The surface that this minibinder covered on ureidoglycolate hydrolase from Archangiaceae was a patchwork of loops, short helical stretches and strands, with charged side chains scattered among exposed backbone. The binder, 82 residues long, met it with two helices.

The target, possibly one domain of the full protein: MIRPKREALTAAAFAGFGDVVEVPEQGGRLINSGTAWRFDDVASLALDKNGGRALLSLFRVQPARLPLRCTRLERHPMSSQLFLPIGGLPFLVVVAHGHDAPDPATLRVFVTNGHQGVNYAPGTWHHPAIALDTVTDFLVLGRADARPDDNCDELPFPGEAVVEIS

The starting binder: NIAELERWIFDQKIGIKFVERKIKEFKERLAAVLKASGGKPTPKQAAEIEAYTNKIATLKATKKELQAMLADTEKRLAEAKS

A model of the two together, with the target as the first chain:
Amino acid sequence: MIRPKREALTAAAFAGFGDVVEVPEQGGRLINSGTAWRFDDVASLALDKNGGRALLSLFRVQPARLPLRCTRLERHPMSSQLFLPIGGLPFLVVVAHGHDAPDPATLRVFVTNGHQGVNYAPGTWHHPAIALDTVTDFLVLGRADARPDDNCDELPFPGEAVVEIS
Amino acid sequence: NIAELERWIFDQKIGIKFVERKIKEFKERLAAVLKASGGKPTPKQAAEIEAYTNKIATLKATKKELQAMLADTEKRLAEAKS
Repeated sequence: MIRPKREALTAAAFAGFGDVVEVPEQGGRLINSGTAWRFDDVASLALDKNGGRALLSLFRVQPARLPLRCTRLERHPMSSQLFLPIGGLPFLVVVAHGHDAPDPATLRVFVTNGHQGVNYAPGTWHHPAIALDTVTDFLVLGRADARPDDNCDELPFPGEAVVEIS
Repeated sequence: NIAELERWIFDQKIGIKFVERKIKEFKERLAAVLKASGGKPTPKQAAEIEAYTNKIATLKATKKELQAMLADTEKRLAEAKS
């Protein structure tokens, strides 16, 4: 039984899994005669490989019962997938590396600070969205696939491994 | 403990590689818009040049942070093995 500790979500810690979606401290451009700051390229979107189209969804996620027993993860090898909470709520992000299957020894648990979302890079193993204390709505930007089975792998950890998420 | 530190080193090295690839991508985008502008960027091109330059700087800062994290984790691993 593997029991990863929660880590604060930062761009550096998450760099091997994707992007942290947040308002940057610097690099914006003042627009609209001084009433807005614009920040481009906050996430590396990959939504159109092999004829896919962008799909904007809303997910209404029930709060998780923790500790959670995690036995499998999913990935989208053909696309990125962005999750941004509506309402300023913290949530958990569970990711792993792995070539043919998710590697439970690489699994990380991040907690967000209420002002952050994530954009999973193509192929990043992840757990479905985990809401904490209350129902949490997420804006989700992903890919509508002409062949849906080509862009979703969902696999158990090798050796029947179990990860406890708290 | 030693296994956990080895996992962090693995993650940090992967993260550095991903950030390096992003830096290369934005440098290529910057070079392309500079070439297309011919030294006389339109307002749209000027905004792109500024945005790509700022993004590269941010990614370089993230890479530097990862390298510091890696160095610290490697030091902790060496201490744990001694």

All structures and outcomes here reflect how a computational model saw the interface, and none was measured at the bench. Each candidate was made from the best design up to that point, called the parent.

The first candidate carried R7M, in helix 1, and the modelled interface improved. The arginine had rested against target A105 and hydrogen-bonded to its backbone, whereas methionine settled on target T106. A flexible nonpolar side chain apparently suited this helical patch well enough to outweigh the lost bond. The edit was kept.

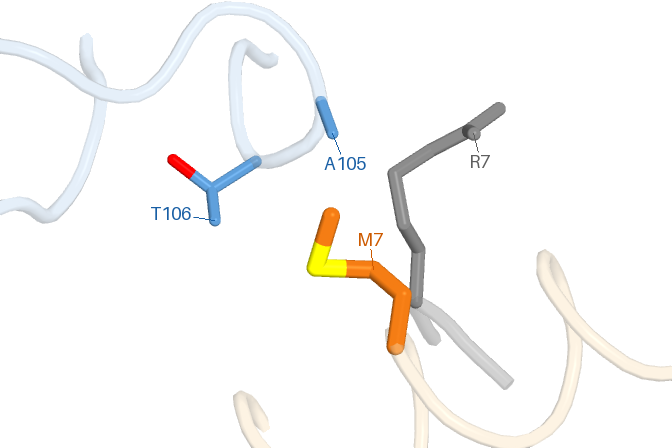
R7M beside target A105 and T106, with the old side chain in gray, the new one in orange and target residues in blue. Throughout, dashed lines are the polar contacts of just the one model drawn; the text counts only contacts that most of the models share.

With R29E, further along helix 1, predicted affinity fell. Binder R29 had formed a salt bridge with target D41, and the glutamate found no lasting partner. Reversing the charge removed an attraction and probably set two carboxylates against each other, so the arginine stayed.

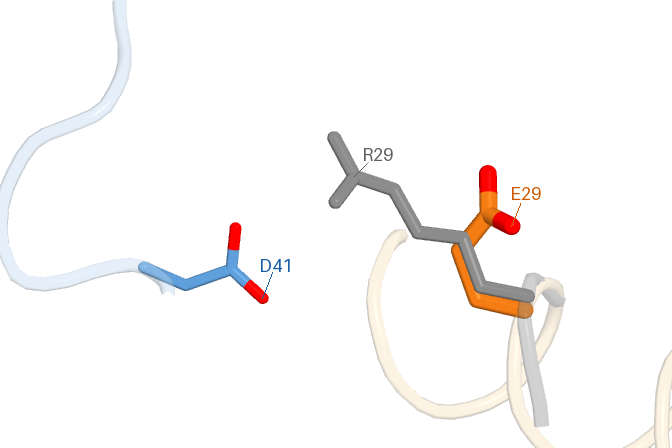
The binder's R29E edit near target D41.

D11F, in helix 1, brought a large predicted loss. The aspartate had lain against target F17, hydrogen-bonded to target H97 and paired with target R108. A phenyl ring can replace neither polar interaction, which is a likely cause, but the candidate could not be placed reliably on the target and its own contacts were unknown.

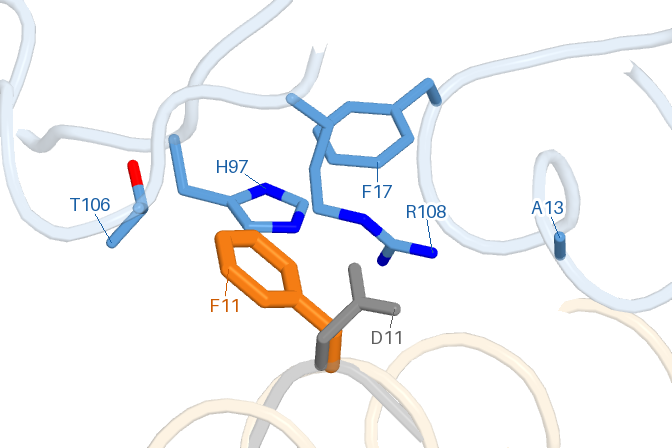
D11F laid onto the parent's pose, among target F17, H97, T106 and R108.

The next candidate combined F18M in helix 1 with E50H and L66V in helix 2, and predicted affinity rose. Methionine kept the phenylalanine's contact with target G16 but not with target A15. The histidine only grazed target G28, where the glutamate had leaned on target R29, and valine remained on target A12 as leucine had. Binder M69 also took over from binder T62 against that alanine. This comparison could not apportion the credit, and all three edits went forward.

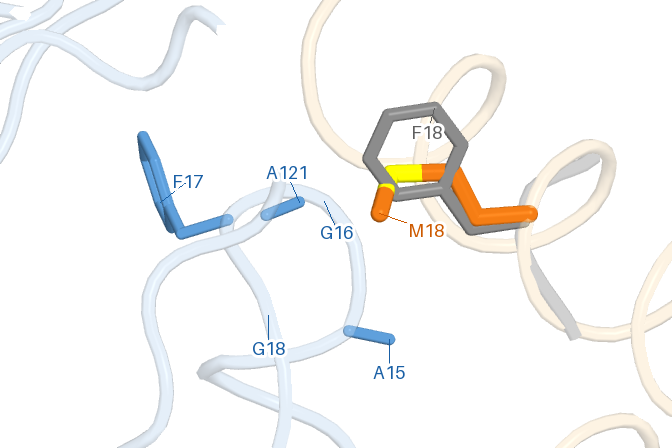
F18M beside target A15, G16, F17, G18 and A121.

On this new parent, D11F was computed to be strongly unfavorable. Here the ring could be seen lying against target H97 and T106, with the aspartate's hydrogen bond and salt bridge gone, and binder I14 lost its contact with target G16. Nonpolar packing seemed a poor exchange for those polar interactions.

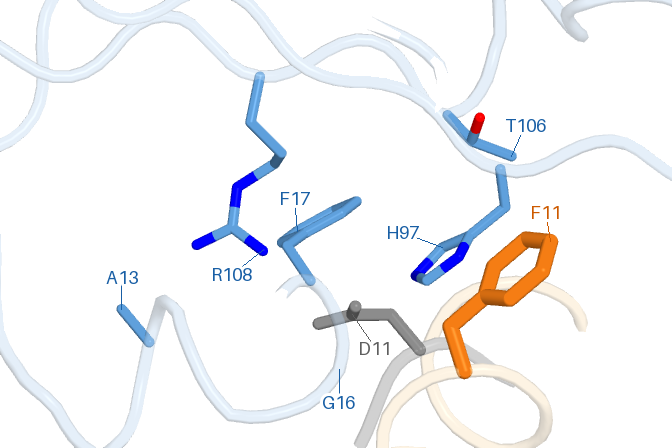
D11F with target G16, F17, H97, T106 and R108 around it.

M18F restored the starting residue at that position, and predicted affinity decreased. Both side chains rested on target G16, and binder W8 even gained a contact with target E7, so the contacts did not explain the loss. The reversal did isolate one of the three earlier edits: in this background methionine was preferred to phenylalanine, and it remained.

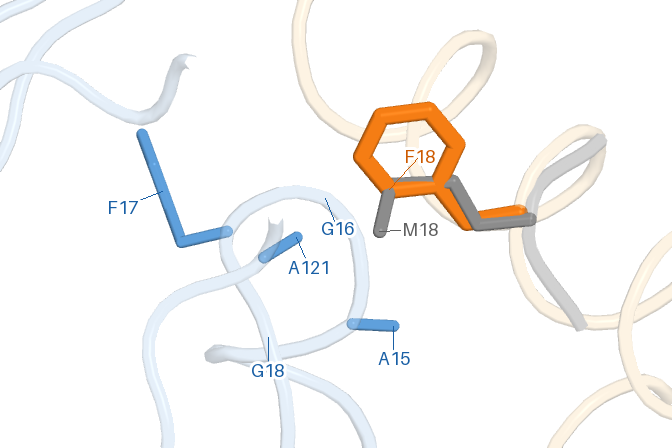
M18F facing target A15, G16, F17, G18 and A121.

After G15W, in helix 1, the modelled interface deteriorated sharply. The glycine had just brushed target A15 and G16, and with tryptophan no trustworthy arrangement of the complex emerged. The helix probably passed too close to the target here to admit an indole, although smaller replacements were not tried.

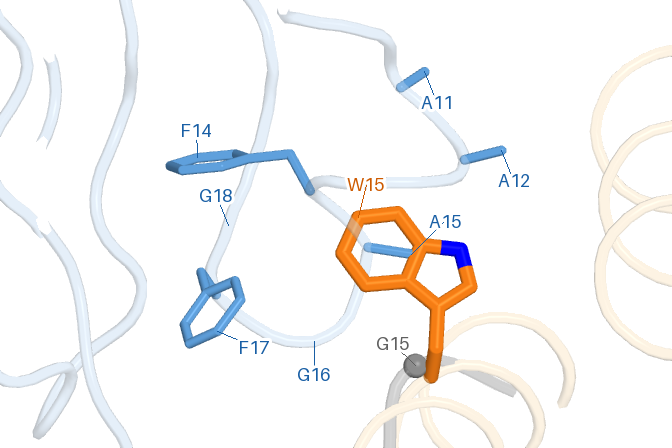
G15W superimposed on the parent's pose, near target A12, F14, A15 and G16.

Together, M7R and K22Y in helix 1 and V66M in helix 2 produced a large predicted loss. In the parent, these positions had respectively touched target A105 and T106, formed a salt bridge with target D19, and rested on target A12. The candidate's placement was too uncertain to read new contacts from. Tyrosine lacks the charge for that salt bridge, and M7R undid an earlier gain, but neither could be singled out.

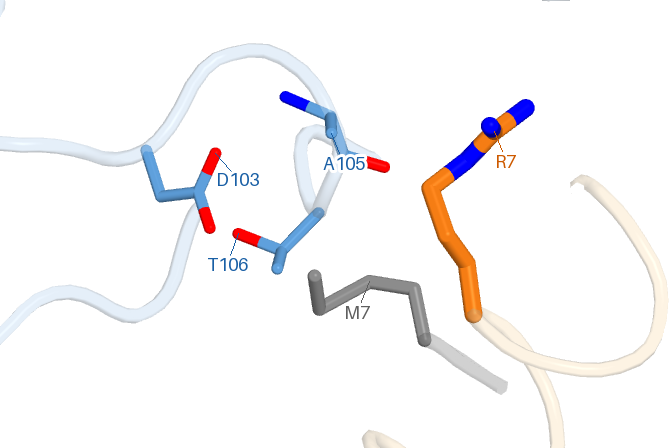
M7R near target D103, A105 and T106.

M18N left predicted affinity about where it was. In place of methionine's packing on target G16, the asparagine hydrogen-bonded to the backbone of target A15 and G16. Exposed backbone can accept either a close nonpolar neighbor or a polar partner, and here the two seemed worth about the same. The parent retained methionine.

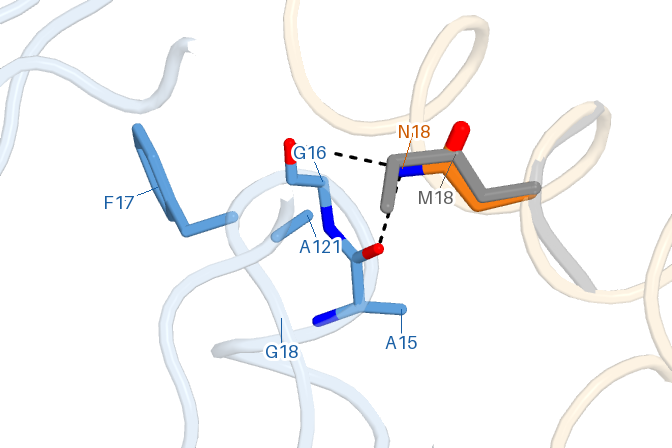
M18N alongside target A15, G16, F17 and G18.

A candidate with D11N, M18Q and F26Q, all in helix 1, was computed to be highly unfavorable. N11 still hydrogen-bonded to target H97 but had no salt bridge to target R108. Q18 and Q26 only skimmed target A15 and D41, where their predecessors had sat against target G16 and D41, and binder M69 came off target A12. The missing charge at position 11 was a plausible contributor, though inseparable from the thinner packing elsewhere.

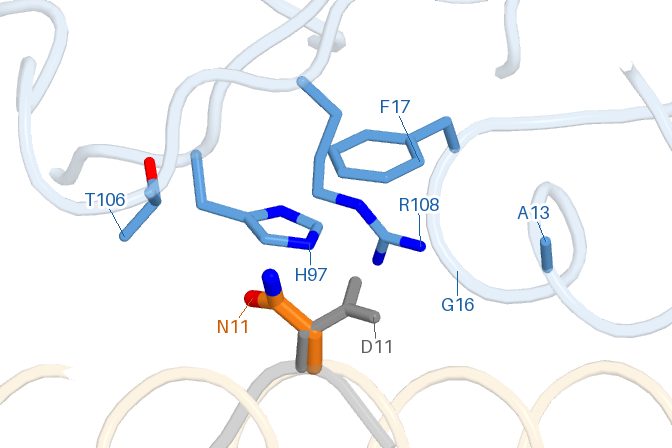
D11N amid target F17, H97, T106 and R108.

Q67E, in helix 2, was computed to be essentially neutral. Neither glutamine nor glutamate made a persistent contact with the target, so the added charge presumably had nothing to act on. The edit was not adopted.

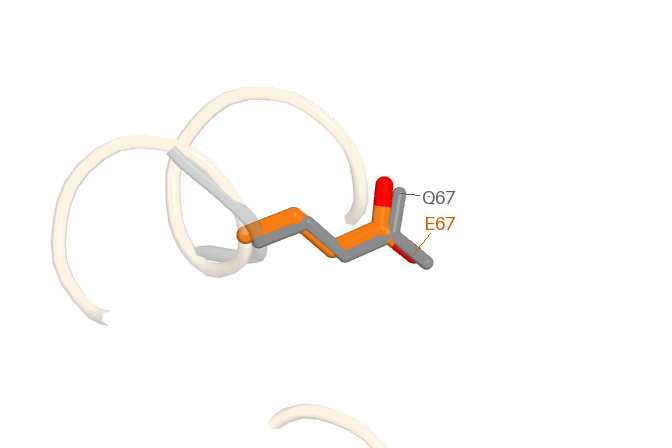
Q67E, with no target residue near enough to be drawn.

With A47E, also in helix 2, predicted affinity held steady. The alanine had touched target R29, and glutamate preserved that contact while adding a salt bridge to it. The cost of desolvating and ordering two flexible charged groups may have cancelled their attraction. Alanine stayed in the parent.

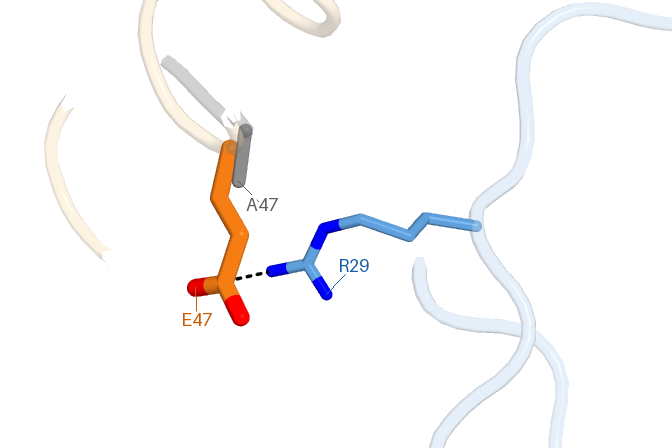
A47E next to target R29.

Predicted affinity fell steeply with D11M. Methionine lay against target H97, T106 and R108, but made neither of the aspartate's polar bonds. Binder F10, I14 and M69 also lost their respective contacts with target H97, G16 and A12, suggesting that the disturbance reached both helices. Flexibility did not appear to make a large nonpolar residue acceptable here.

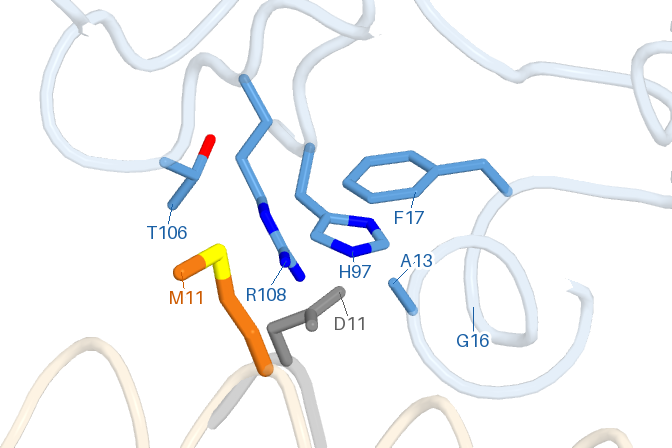
D11M surrounded by target G16, F17, H97, T106 and R108.

A47V gave neither a predicted gain nor a loss. Valine met target R29 much as alanine had, and was not carried forward. With alanine, glutamate and valine faring alike, this position looked tolerant.

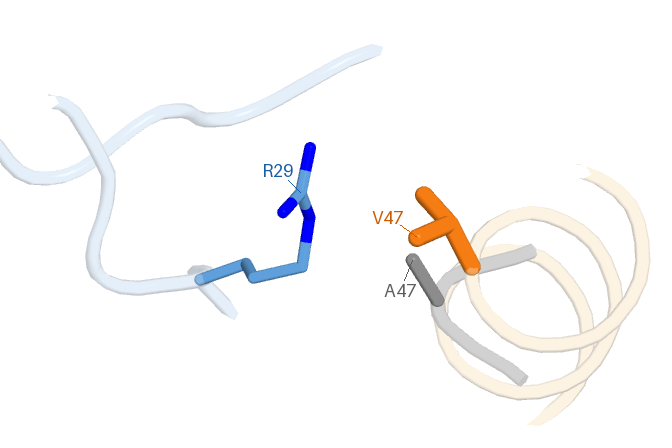
A47V beside target R29.

W8Y, in helix 1, increased predicted affinity. The tryptophan had held no stable contact in the parent, while tyrosine hydrogen-bonded to target E7 and lay against target R108, which binder M7 now reached as well. The smaller ring with its hydroxyl tip seemed to fit this charged surface better, adding packing around the salt-bridge partner of binder D11. This candidate became the parent.

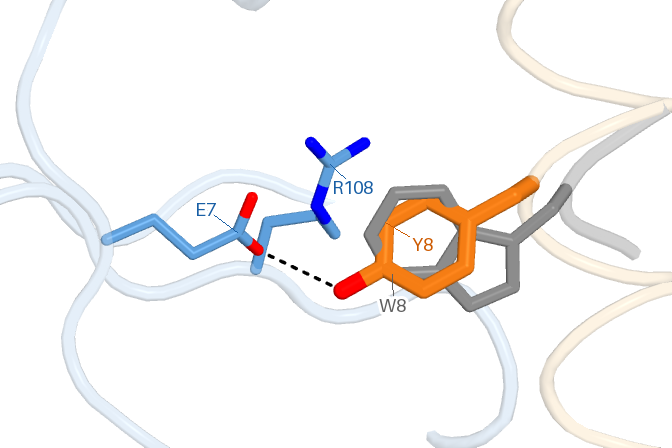
W8Y with target E7 and R108.

When M7R, Y8R and D11F were combined, the modelled interface deteriorated severely. R7 touched target A105 instead of target T106 and R108, R8 kept none of the tyrosine's contacts, and F11 traded polar bonds for packing on target H97 and T106. Binder F10 and I14 let go of target H97 and G16, respectively, although binder T62 picked up target A11. All three edited positions had lost target R108, so the damage could not be assigned to any one of them.

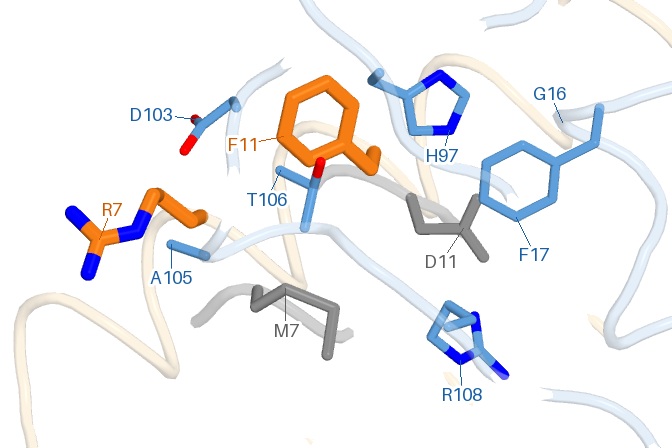
D11F and M7R near target F17, H97, A105, T106 and R108.

D11A resulted in a predicted loss. Alanine made only glancing contact with target H97 and R108, the aspartate's polar partners. Binder Y8 also lost its hydrogen bond to target E7, and binder M69 left target A12. The drop was milder than with phenylalanine or methionine, albeit on a different parent, which suggested that removing the carboxylate was costly in itself and that nonpolar bulk added to the cost. The aspartate stayed.

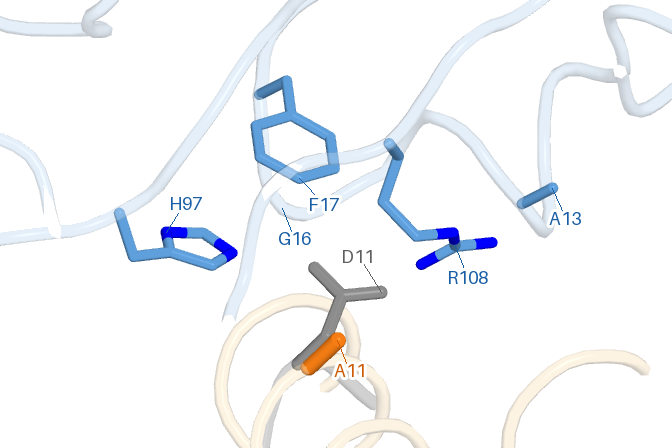
D11A facing target F17, H97 and R108.

The best design was therefore the W8Y candidate, which carried R7M, W8Y, F18M, E50H and L66V. Its interface was modelled with confidence and represented a large predicted gain over the start.

Its sequence: NIAELEMYIFDQKIGIKMVERKIKEFKERLAAVLKASGGKPTPKQAAEIHAYTNKIATLKATKKEVQAMLADTEKRLAEAKS

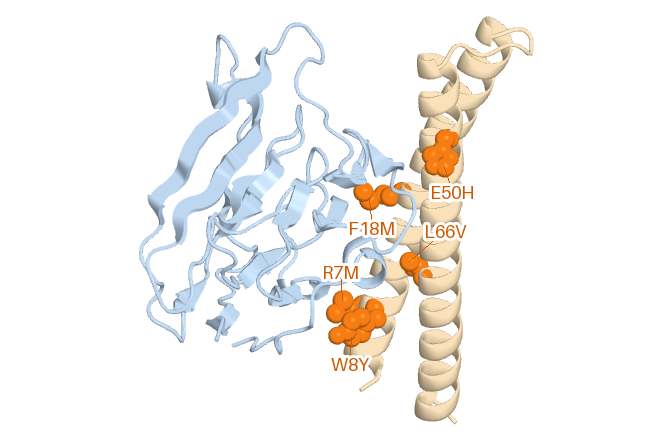
The whole final complex, with the target in pale blue, the binder in pale orange and side chains that differ from the start as orange spheres.

Against this target, the predictions favored above all an aspartate at binder position 11, engaging target H97 and R108. Around it they preferred methionine at 7, on target T106 and R108, and tyrosine at 8, reaching target E7, with binder F10 and I14 supplying nonpolar packing on target H97. Opposite the backbone of target A15 and G16, they favored glycine over tryptophan at 15, and methionine or asparagine at 18. Arginine at binder position 29 suited target D41.

Other contacts were present in the best design without being tested singly: binder K22 paired with target D19, binder F26 and K55 met target D41, binder N54 bonded to the backbone of target G27, and binder E65, V66 and M69 gathered around target A12. Binder positions 47 and 67 tolerated what was tried. The changes to avoid, by these predictions, were a nonpolar residue at 11, especially a large one, a bulky aromatic at 15 or 18, and a negative charge at 29, facing target D41.